The target was a YqcC family protein.

Target sequence: MPERDYHSEIADRLLILEQHMRDAGLWSDTPPAPEAFRSTVPFFADRMHLGEWLQFVFIVRIRALIEADAPLPGPCAIHPIAEEWLKSMERQHDALLEVIGEIDALISHGAAQASPRH

Starting minibinder sequence: EKEFEKEVKKLLKEELKDPKEDYSEEVIEELAEIIRNAGEVIYPFNPRKNKKDLKKAVKFFVKLFKILEKQGLGYSFQEKLDEEIEKLKKR

In silico complex, binder last:
Amino acid sequence: MPERDYHSEIADRLLILEQHMRDAGLWSDTPPAPEAFRSTVPFFADRMHLGEWLQFVFIVRIRALIEADAPLPGPCAIHPIAEEWLKSMERQHDALLEVIGEIDALISHGAAQASPRH
Amino acid sequence: EKEFEKEVKKLLKEELKDPKEDYSEEVIEELAEIIRNAGEVIYPFNPRKNKKDLKKAVKFFVKLFKILEKQGLGYSFQEKLDEEIEKLKKR
């Protein structure tokens, strides 16, 4: 096992993330308005809540990069933002936060190993 | 709108007080603009509805800003994600 397959591990965690979001009632049938996707604020935080960003931006785009065998951006640190977002809704989801933390670590480590020439 | 803007900036200055950090007026103005534009979209509460909701929105955005600043990563990650997606479209 000379190298770790971060893409496969991340893809697995994205499925778990979706399942936890669905179980918590945080998975939406309707995307945000098209204007929301043009935000320049991190996580589009001025135009959509984090769950919508995870569902319609993050998961969609990371899966697209993985399927194309393209580099993933990093470092990634969604966990602290997700923690504050859940607190603002007076909710606690340990399993959801755990998988987000695993995705952060996988993307950050995978990105650090994949592109030292930049 | 003047009253809302004054209250937003007042609350931001209170939340950004930190013995280790000195946040510029430019930072306060940028956060105020985000809160002005966010409206009802982001949360189960509306910063324009009452003072309680405004305080919650200010607290959330200050925490978001501090987390992103400490990491130095929020804008960088999103720009890199957009860049890699644009590269795919050109393939």

All structures and binding outcomes described here were computed by a model, and none was measured.

The first mutant changed the binder's leucine 68 to histidine, glutamine 78 to arginine and leucine 88 to tyrosine. By the score, it was inferior to the starting design. Originally, Leu68 had rested on the target's Pro42, Gln78 on its Phe44, and Leu88 on its Ala64, Leu65 and Ala68. The model could not place the mutant reliably, so there were no new contacts to interpret.

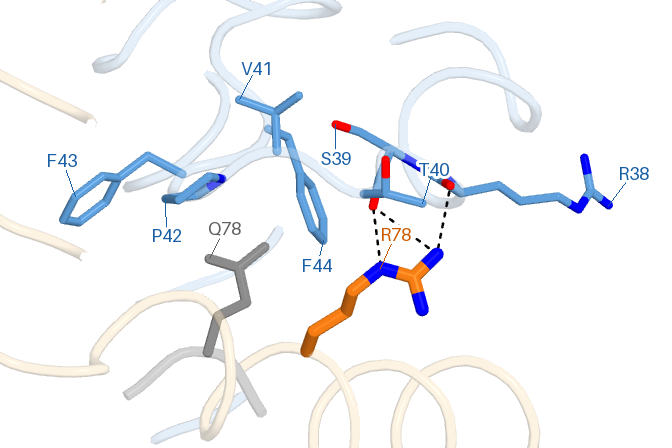
Glutamine 78 to arginine near target Val41, Pro42 and Phe44, with the old side chain in gray, the new one in orange and target residues in blue. Here and below, any dashes link polar atoms that lie close in one sampled model; some don't hold up in repeat predictions, and the text doesn't count them.

Glutamine 78 to arginine was then paired with isoleucine 34 to glutamate, a combination predicted to be very harmful. Binder Ile34 had touched the target's Val41, so both mutations put charges where there had been contacts with nonpolar side chains. That may have been the cost, though the bound arrangement was again uncertain.

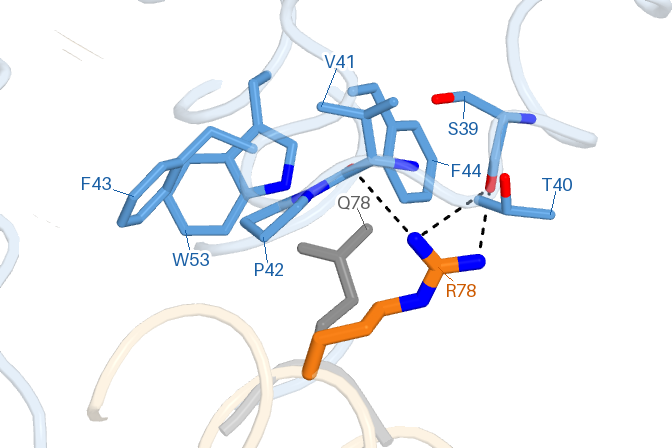
Glutamine 78 to arginine beside target Phe43, Phe44 and Trp53.

With valine 41 to isoleucine and glutamine 71 to leucine, the design was less likely to bind, by the model. The binder's Val41 had leaned on target Arg47, and its Gln71 on target Ala77. No dependable complex emerged to explain the decline, and the starting design remained the running best.

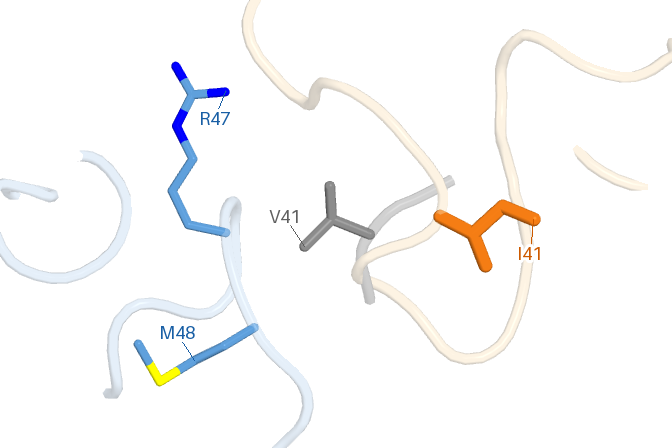
Valine 41 to isoleucine near target Arg47 and Met48.

In the binder's third helix, leucine 64 to tyrosine and glutamine 71 to tyrosine were together predicted to be helpful. Leu64 had touched target Ile81. Tyr64 kept that contact, reached the target's Ala45 and hydrogen-bonded to the backbone of its Pro42. Tyr71 covered target Pro80 as well as Ala77. Tyrosine offers a broad ring with a polar tip, which plausibly suited a nonpolar surface bordered by exposed backbone. Both mutations were carried forward.

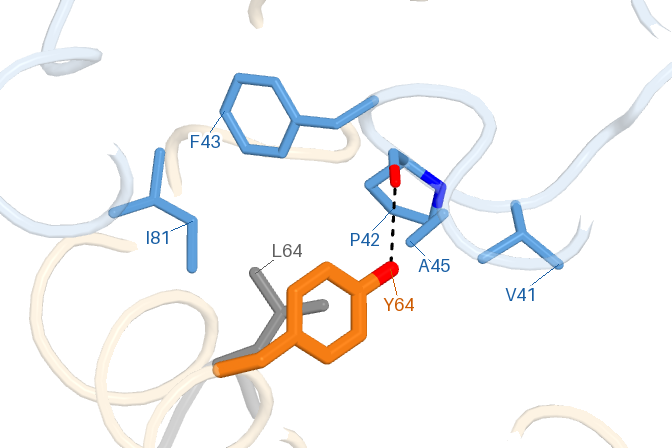
Leucine 64 to tyrosine among target Pro42, Ala45 and Ile81.

Next came isoleucine 42 to phenylalanine, tyrosine 43 to proline and phenylalanine 61 to tyrosine. This mutant was superior by the score and became the running best. In the preceding design, the binder's loop residue Ile42 had only grazed target His49. Phe42 settled among the target's Ala45, His49, Leu50, Ile81 and Trp85, and its backbone hydrogen-bonded to that tryptophan.

Pro43 just brushed target Ser88, where Tyr43 had lacked a lasting contact. Tyr61 exchanged the old packing against target Ala45 for a hydrogen bond to its backbone. The seating of Phe42 in a largely hydrophobic pocket was the most visible gain, but the three contributions could not be separated.

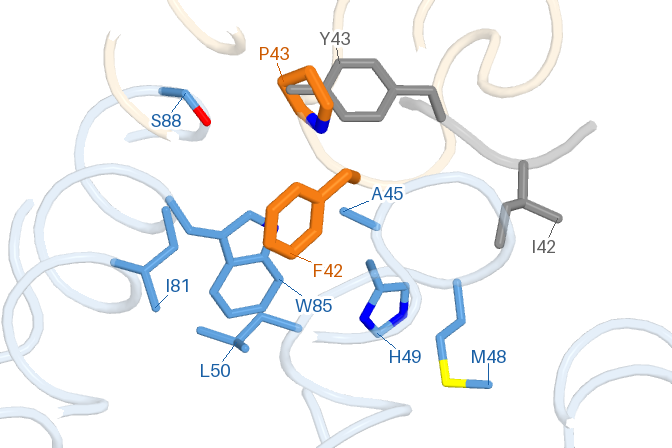
Isoleucine 42 to phenylalanine and tyrosine 43 to proline near target His49, Trp85 and Ser88, with the old binder laid onto the new pose.

Changing phenylalanine 42 to tyrosine, proline 44 to isoleucine and leucine 81 to tyrosine was predicted to be harmful. Tyr42 hydrogen-bonded to the backbone of target Leu50 but gave up packing against the target's Ala45, Leu50 and Ile81. Ile44 lost the proline's contact with target Met89. Tyr81 bonded to the backbone of target Pro73, while the binder's nearby Phe77 left target Phe58 and Cys76. The added hydrogen bonds apparently did not repay the lost packing.

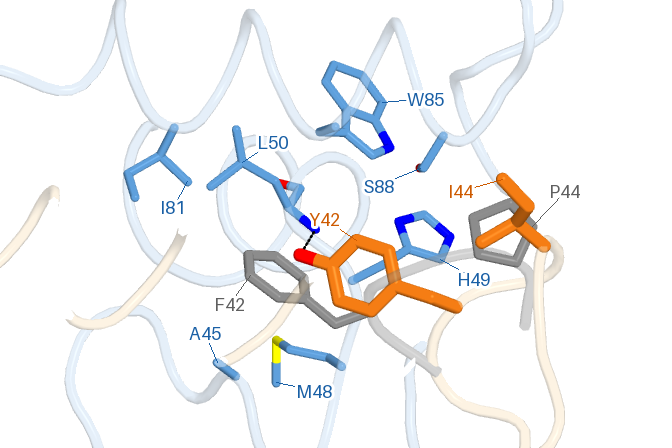
Phenylalanine 42 to tyrosine and proline 44 to isoleucine near target Leu50, Trp85 and Ser88.

The model rated a mutant with phenylalanine 42 to leucine and phenylalanine 60 to glycine far less likely to bind. Leu42 retained only a glancing contact with target Ala45. Gly60, lacking a side chain, could not replace the ring that had lain across target Glu84, Trp85 and Ser88. Glycine may also have loosened the helix.

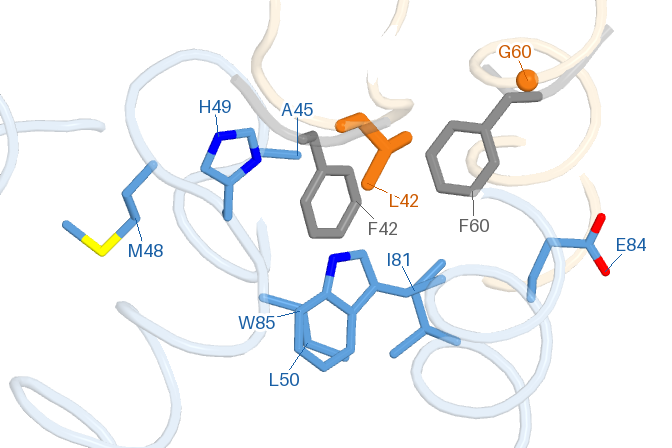
Phenylalanine 42 to leucine and phenylalanine 60 to glycine near target Ala45, Glu84 and Trp85.

Alanine 57 to serine and leucine 88 to isoleucine made the design more likely to bind, by the model, and both were kept. Neither residue at position 57 consistently touched the target. Ile88 preserved the contacts with target Leu65 and Ala68 and reached Ala64, which the leucine no longer did. Its different branching perhaps fitted this shallow hydrophobic patch better. Elsewhere, binder Ala38 met target Asp46.

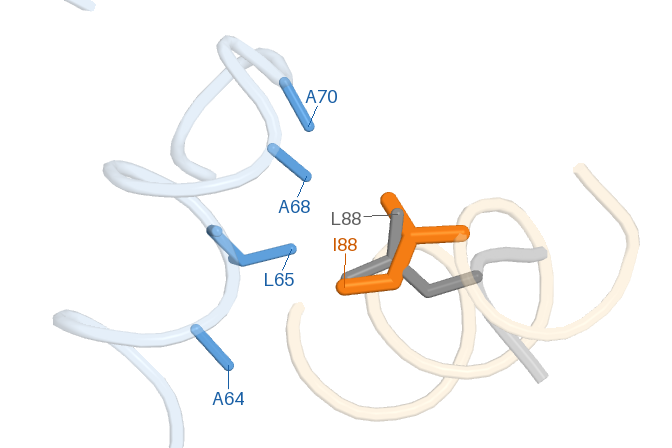
Leucine 88 to isoleucine facing target Ala64, Leu65 and Ala68.

A mutant combining phenylalanine 42 to isoleucine, tyrosine 61 to arginine and leucine 81 to alanine was far inferior by the score. Ile42 lay along target Asp46 through His49, away from the pocket the ring had filled. Ala81 scarcely reached target Arg61 and Pro73, the leucine's former partners. The binder's Arg61 still bonded to the backbone of target Ala45, so lost hydrophobic packing seemed the likelier cause.

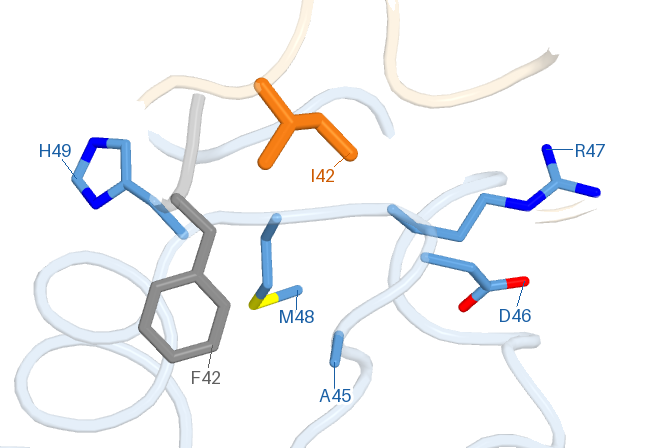
Phenylalanine 42 to isoleucine beside target Ala45 through His49, with the old binder overlaid on the new pose.

Lysine 63 to arginine, tyrosine 64 to asparagine and tyrosine 71 to phenylalanine were jointly predicted to be very harmful. Lys63 had formed a salt bridge with target Glu84, and the tyrosines had covered target Ala45, Ile81, Ala77 and Pro80. Losing the ring at position 64 was the most drastic chemical change, but the mutant's placement was too uncertain to confirm a cause.

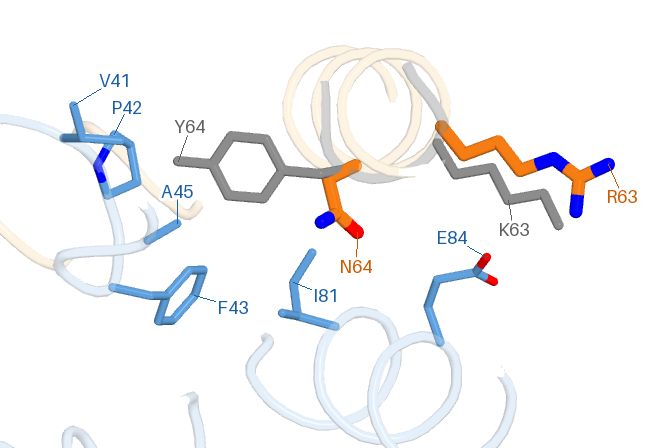
Tyrosine 64 to asparagine and lysine 63 to arginine near target Pro42, Ile81 and Glu84.

In the binder's loop, valine 41 to aspartate and phenylalanine 42 to aspartate left the design far less likely to bind, by the model. Val41 had packed against target Arg47 and Met48 and shared a backbone hydrogen bond with target His49. Asp41 held none of these contacts. Asp42 left the pocket and sat near target Glu52, where the two negative charges probably repelled each other.

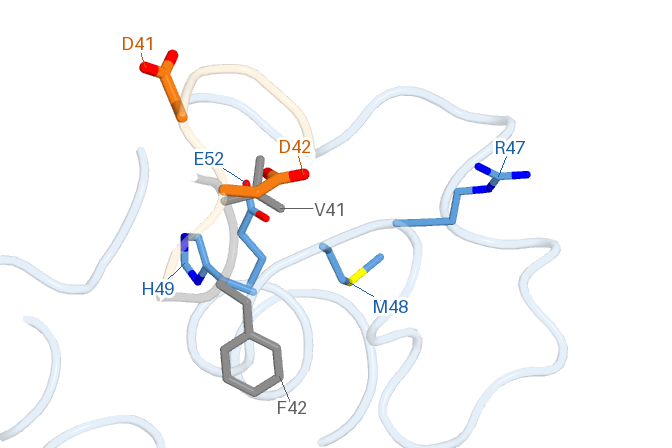
Valine 41 to aspartate and phenylalanine 42 to aspartate near target Arg47, His49 and Glu52, with the old binder overlaid on the new pose.

By the score, tyrosine 61 to valine with tyrosine 64 to tryptophan was far inferior to the running best. Val61 no longer reached target Ala45. Trp64 packed against target Val41, Pro42, Ala45 and Ile81, but both tyrosines' hydrogen bonds to the target backbone were gone. Binder Phe42 also slipped off target His49 and Leu50. A larger ring seemingly could not compensate for these losses.

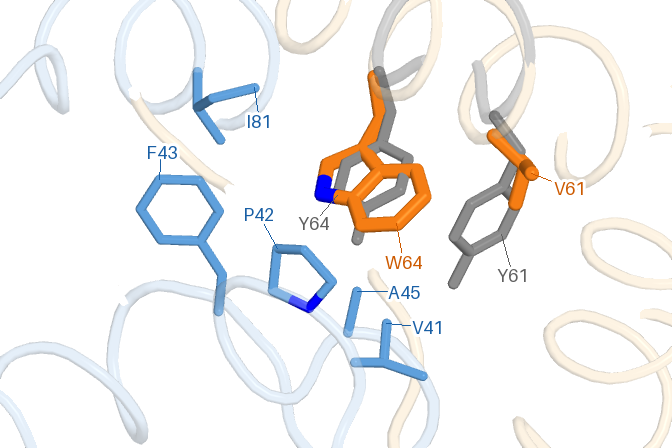
Tyrosine 64 to tryptophan and tyrosine 61 to valine near target Pro42, Ala45 and Ile81.

Leucine 73 to tyrosine and arginine 91 to glutamate were predicted to be harmless, with no clear benefit. Tyr73 added target Phe43 and Cys76 to the leucine's contact with Ala77, while Glu91 dropped the arginine's hydrogen bond to the backbone of target Ala68. Gain and loss may have cancelled out, and neither mutation was kept.

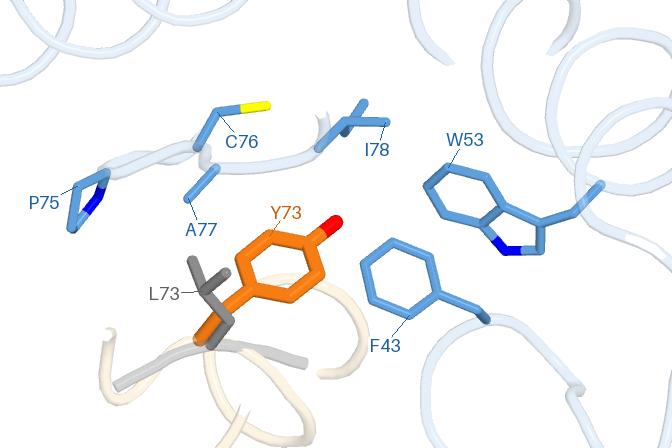
Leucine 73 to tyrosine beside target Phe43, Cys76 and Ala77.

Another mutant carried tyrosine 64 to valine, glutamine 78 to tyrosine and lysine 80 to phenylalanine. It was far less likely to bind, by the model. All three original side chains had hydrogen-bonded to the target's backbone: Tyr64 at Pro42, Gln78 at Val41 and Phe43, and Lys80 at Gly74. Their replacements offered only packing, with Val64 on target Ile81, Tyr78 on target Pro42, Phe43 and Trp53, and Phe80 on target Pro71 through Pro73. These target loops appeared to need polar partners too.

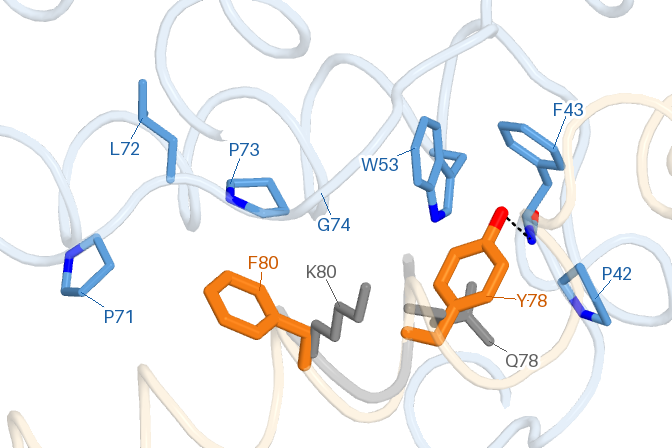
Glutamine 78 to tyrosine and lysine 80 to phenylalanine near target Phe43, Trp53 and Pro73.

Aspartate 22 to glutamate, arginine 48 to tyrosine and aspartate 82 to glutamate gave a mutant that was superior by the score, and all three joined the running best. Binder positions 22 and 48 had no persistent target contact before or after. Glu82 maintained the salt bridge to target Arg61. Its extra length may have eased that pairing, but the contacts did not explain the improvement.

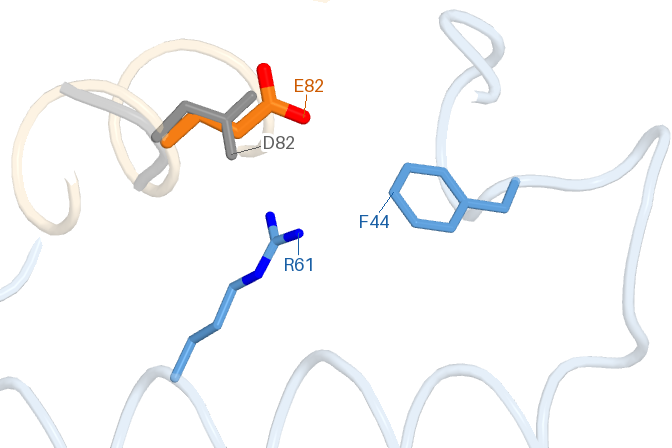
Aspartate 82 to glutamate near target Arg61 and Phe44.

The pairing of isoleucine 34 to arginine with glutamine 78 to leucine was predicted to be very harmful. Leu78 touched target Pro42, Phe43 and Trp53, but had no side-chain amide to reproduce glutamine's bonds to the backbone. Arg34 kept the isoleucine's contact with target Val41 and lost the one with Asp46. The backbone bond between binder Val41 and target His49 also disappeared, suggesting a looser hold along this whole loop.

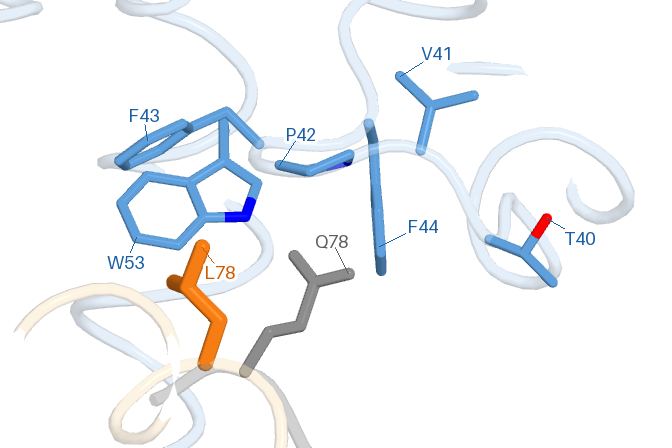
Glutamine 78 to leucine beside target Val41, Pro42, Phe43 and Trp53.

Tyrosine 64 to alanine, together with glutamate 84 to threonine, was far inferior by the score. Thr84 rested on target Leu65 as the glutamate had. Ala64, however, only skimmed target Ile81, and lost both the packing on target Ala45 and the bond to the backbone of target Pro42. That made the missing tyrosine the more plausible cause.

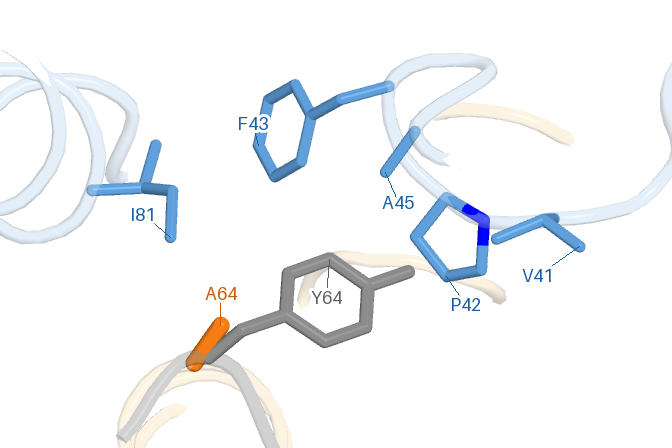
Tyrosine 64 to alanine near target Pro42, Ala45 and Ile81.

With valine 8 to leucine, leucine 12 to isoleucine and glutamate 21 to lysine, the design was about as likely to bind as before, by the model. These positions, in the binder's first helix and the following loop, made no stable contact with the target in either version. The running best stayed unchanged.

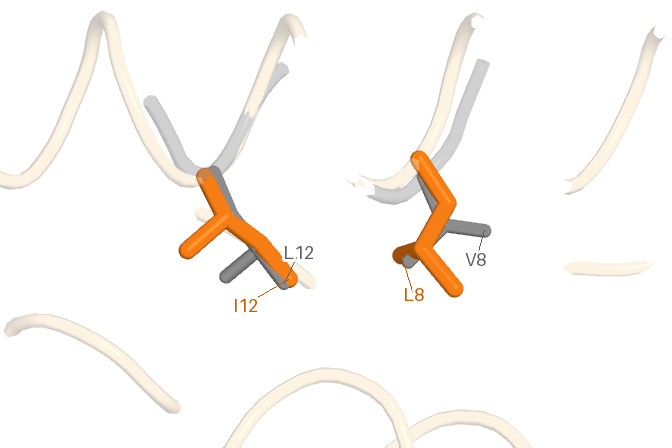
Valine 8 to leucine and leucine 12 to isoleucine, with no target residue close enough to be drawn.

The best design overall was the one that acquired Glu22, Tyr48 and Glu82, having already inherited Phe42, Pro43, Ser57, Tyr61, Tyr64, Tyr71 and Ile88. It was far superior to the start by the score, and its interface was predicted with confidence.

Final sequence: EKEFEKEVKKLLKEELKDPKEEYSEEVIEELAEIIRNAGEVFPPFNPYKNKKDLKKSVKFYVKYFKILEKYGLGYSFQEKLEEEIEKIKKR

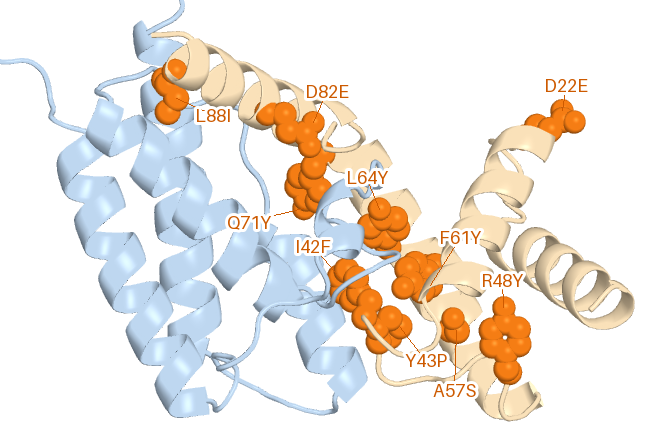
The whole final complex, with the target in pale blue, the binder in pale orange and side chains that differ from the start as orange spheres.

The predictions favored a binder that filled the target's hydrophobic surfaces while hydrogen-bonding to its exposed loop backbone. Because mutations always came in groups, each position's preference remained an inference. Binder position 42 did best with phenylalanine, a fully nonpolar ring seated against target Ala45, His49, Leu50 and Trp85. The target loop from Val41 to Ala45 was best served by side chains with both reach and a polar tip, namely the binder's Tyr61, Tyr64 and Gln78.

Around these anchors, the favored design laid its Phe60, Ile67 and Tyr71 along the target helix spanning Pro80 to Ser88. Its Phe77, Leu81, Ile85 and Ile88 gave hydrophobic cover to the surface around target Phe58, Leu65 and Pro73. Charges fitted where they had partners, with binder Lys63 facing target Glu84 and binder Glu82 facing target Arg61.

The predictions disfavored mutants with an aliphatic, acidic or hydroxyl-bearing residue at binder position 42, and every mutant that replaced Tyr61, Tyr64 or Gln78. They also went against those that cut Phe60 or Leu81 down to a tiny residue. Designs that traded hydrogen bonds to the target's Val41 to Ala45 loop for more nonpolar bulk were consistently predicted to bind less well.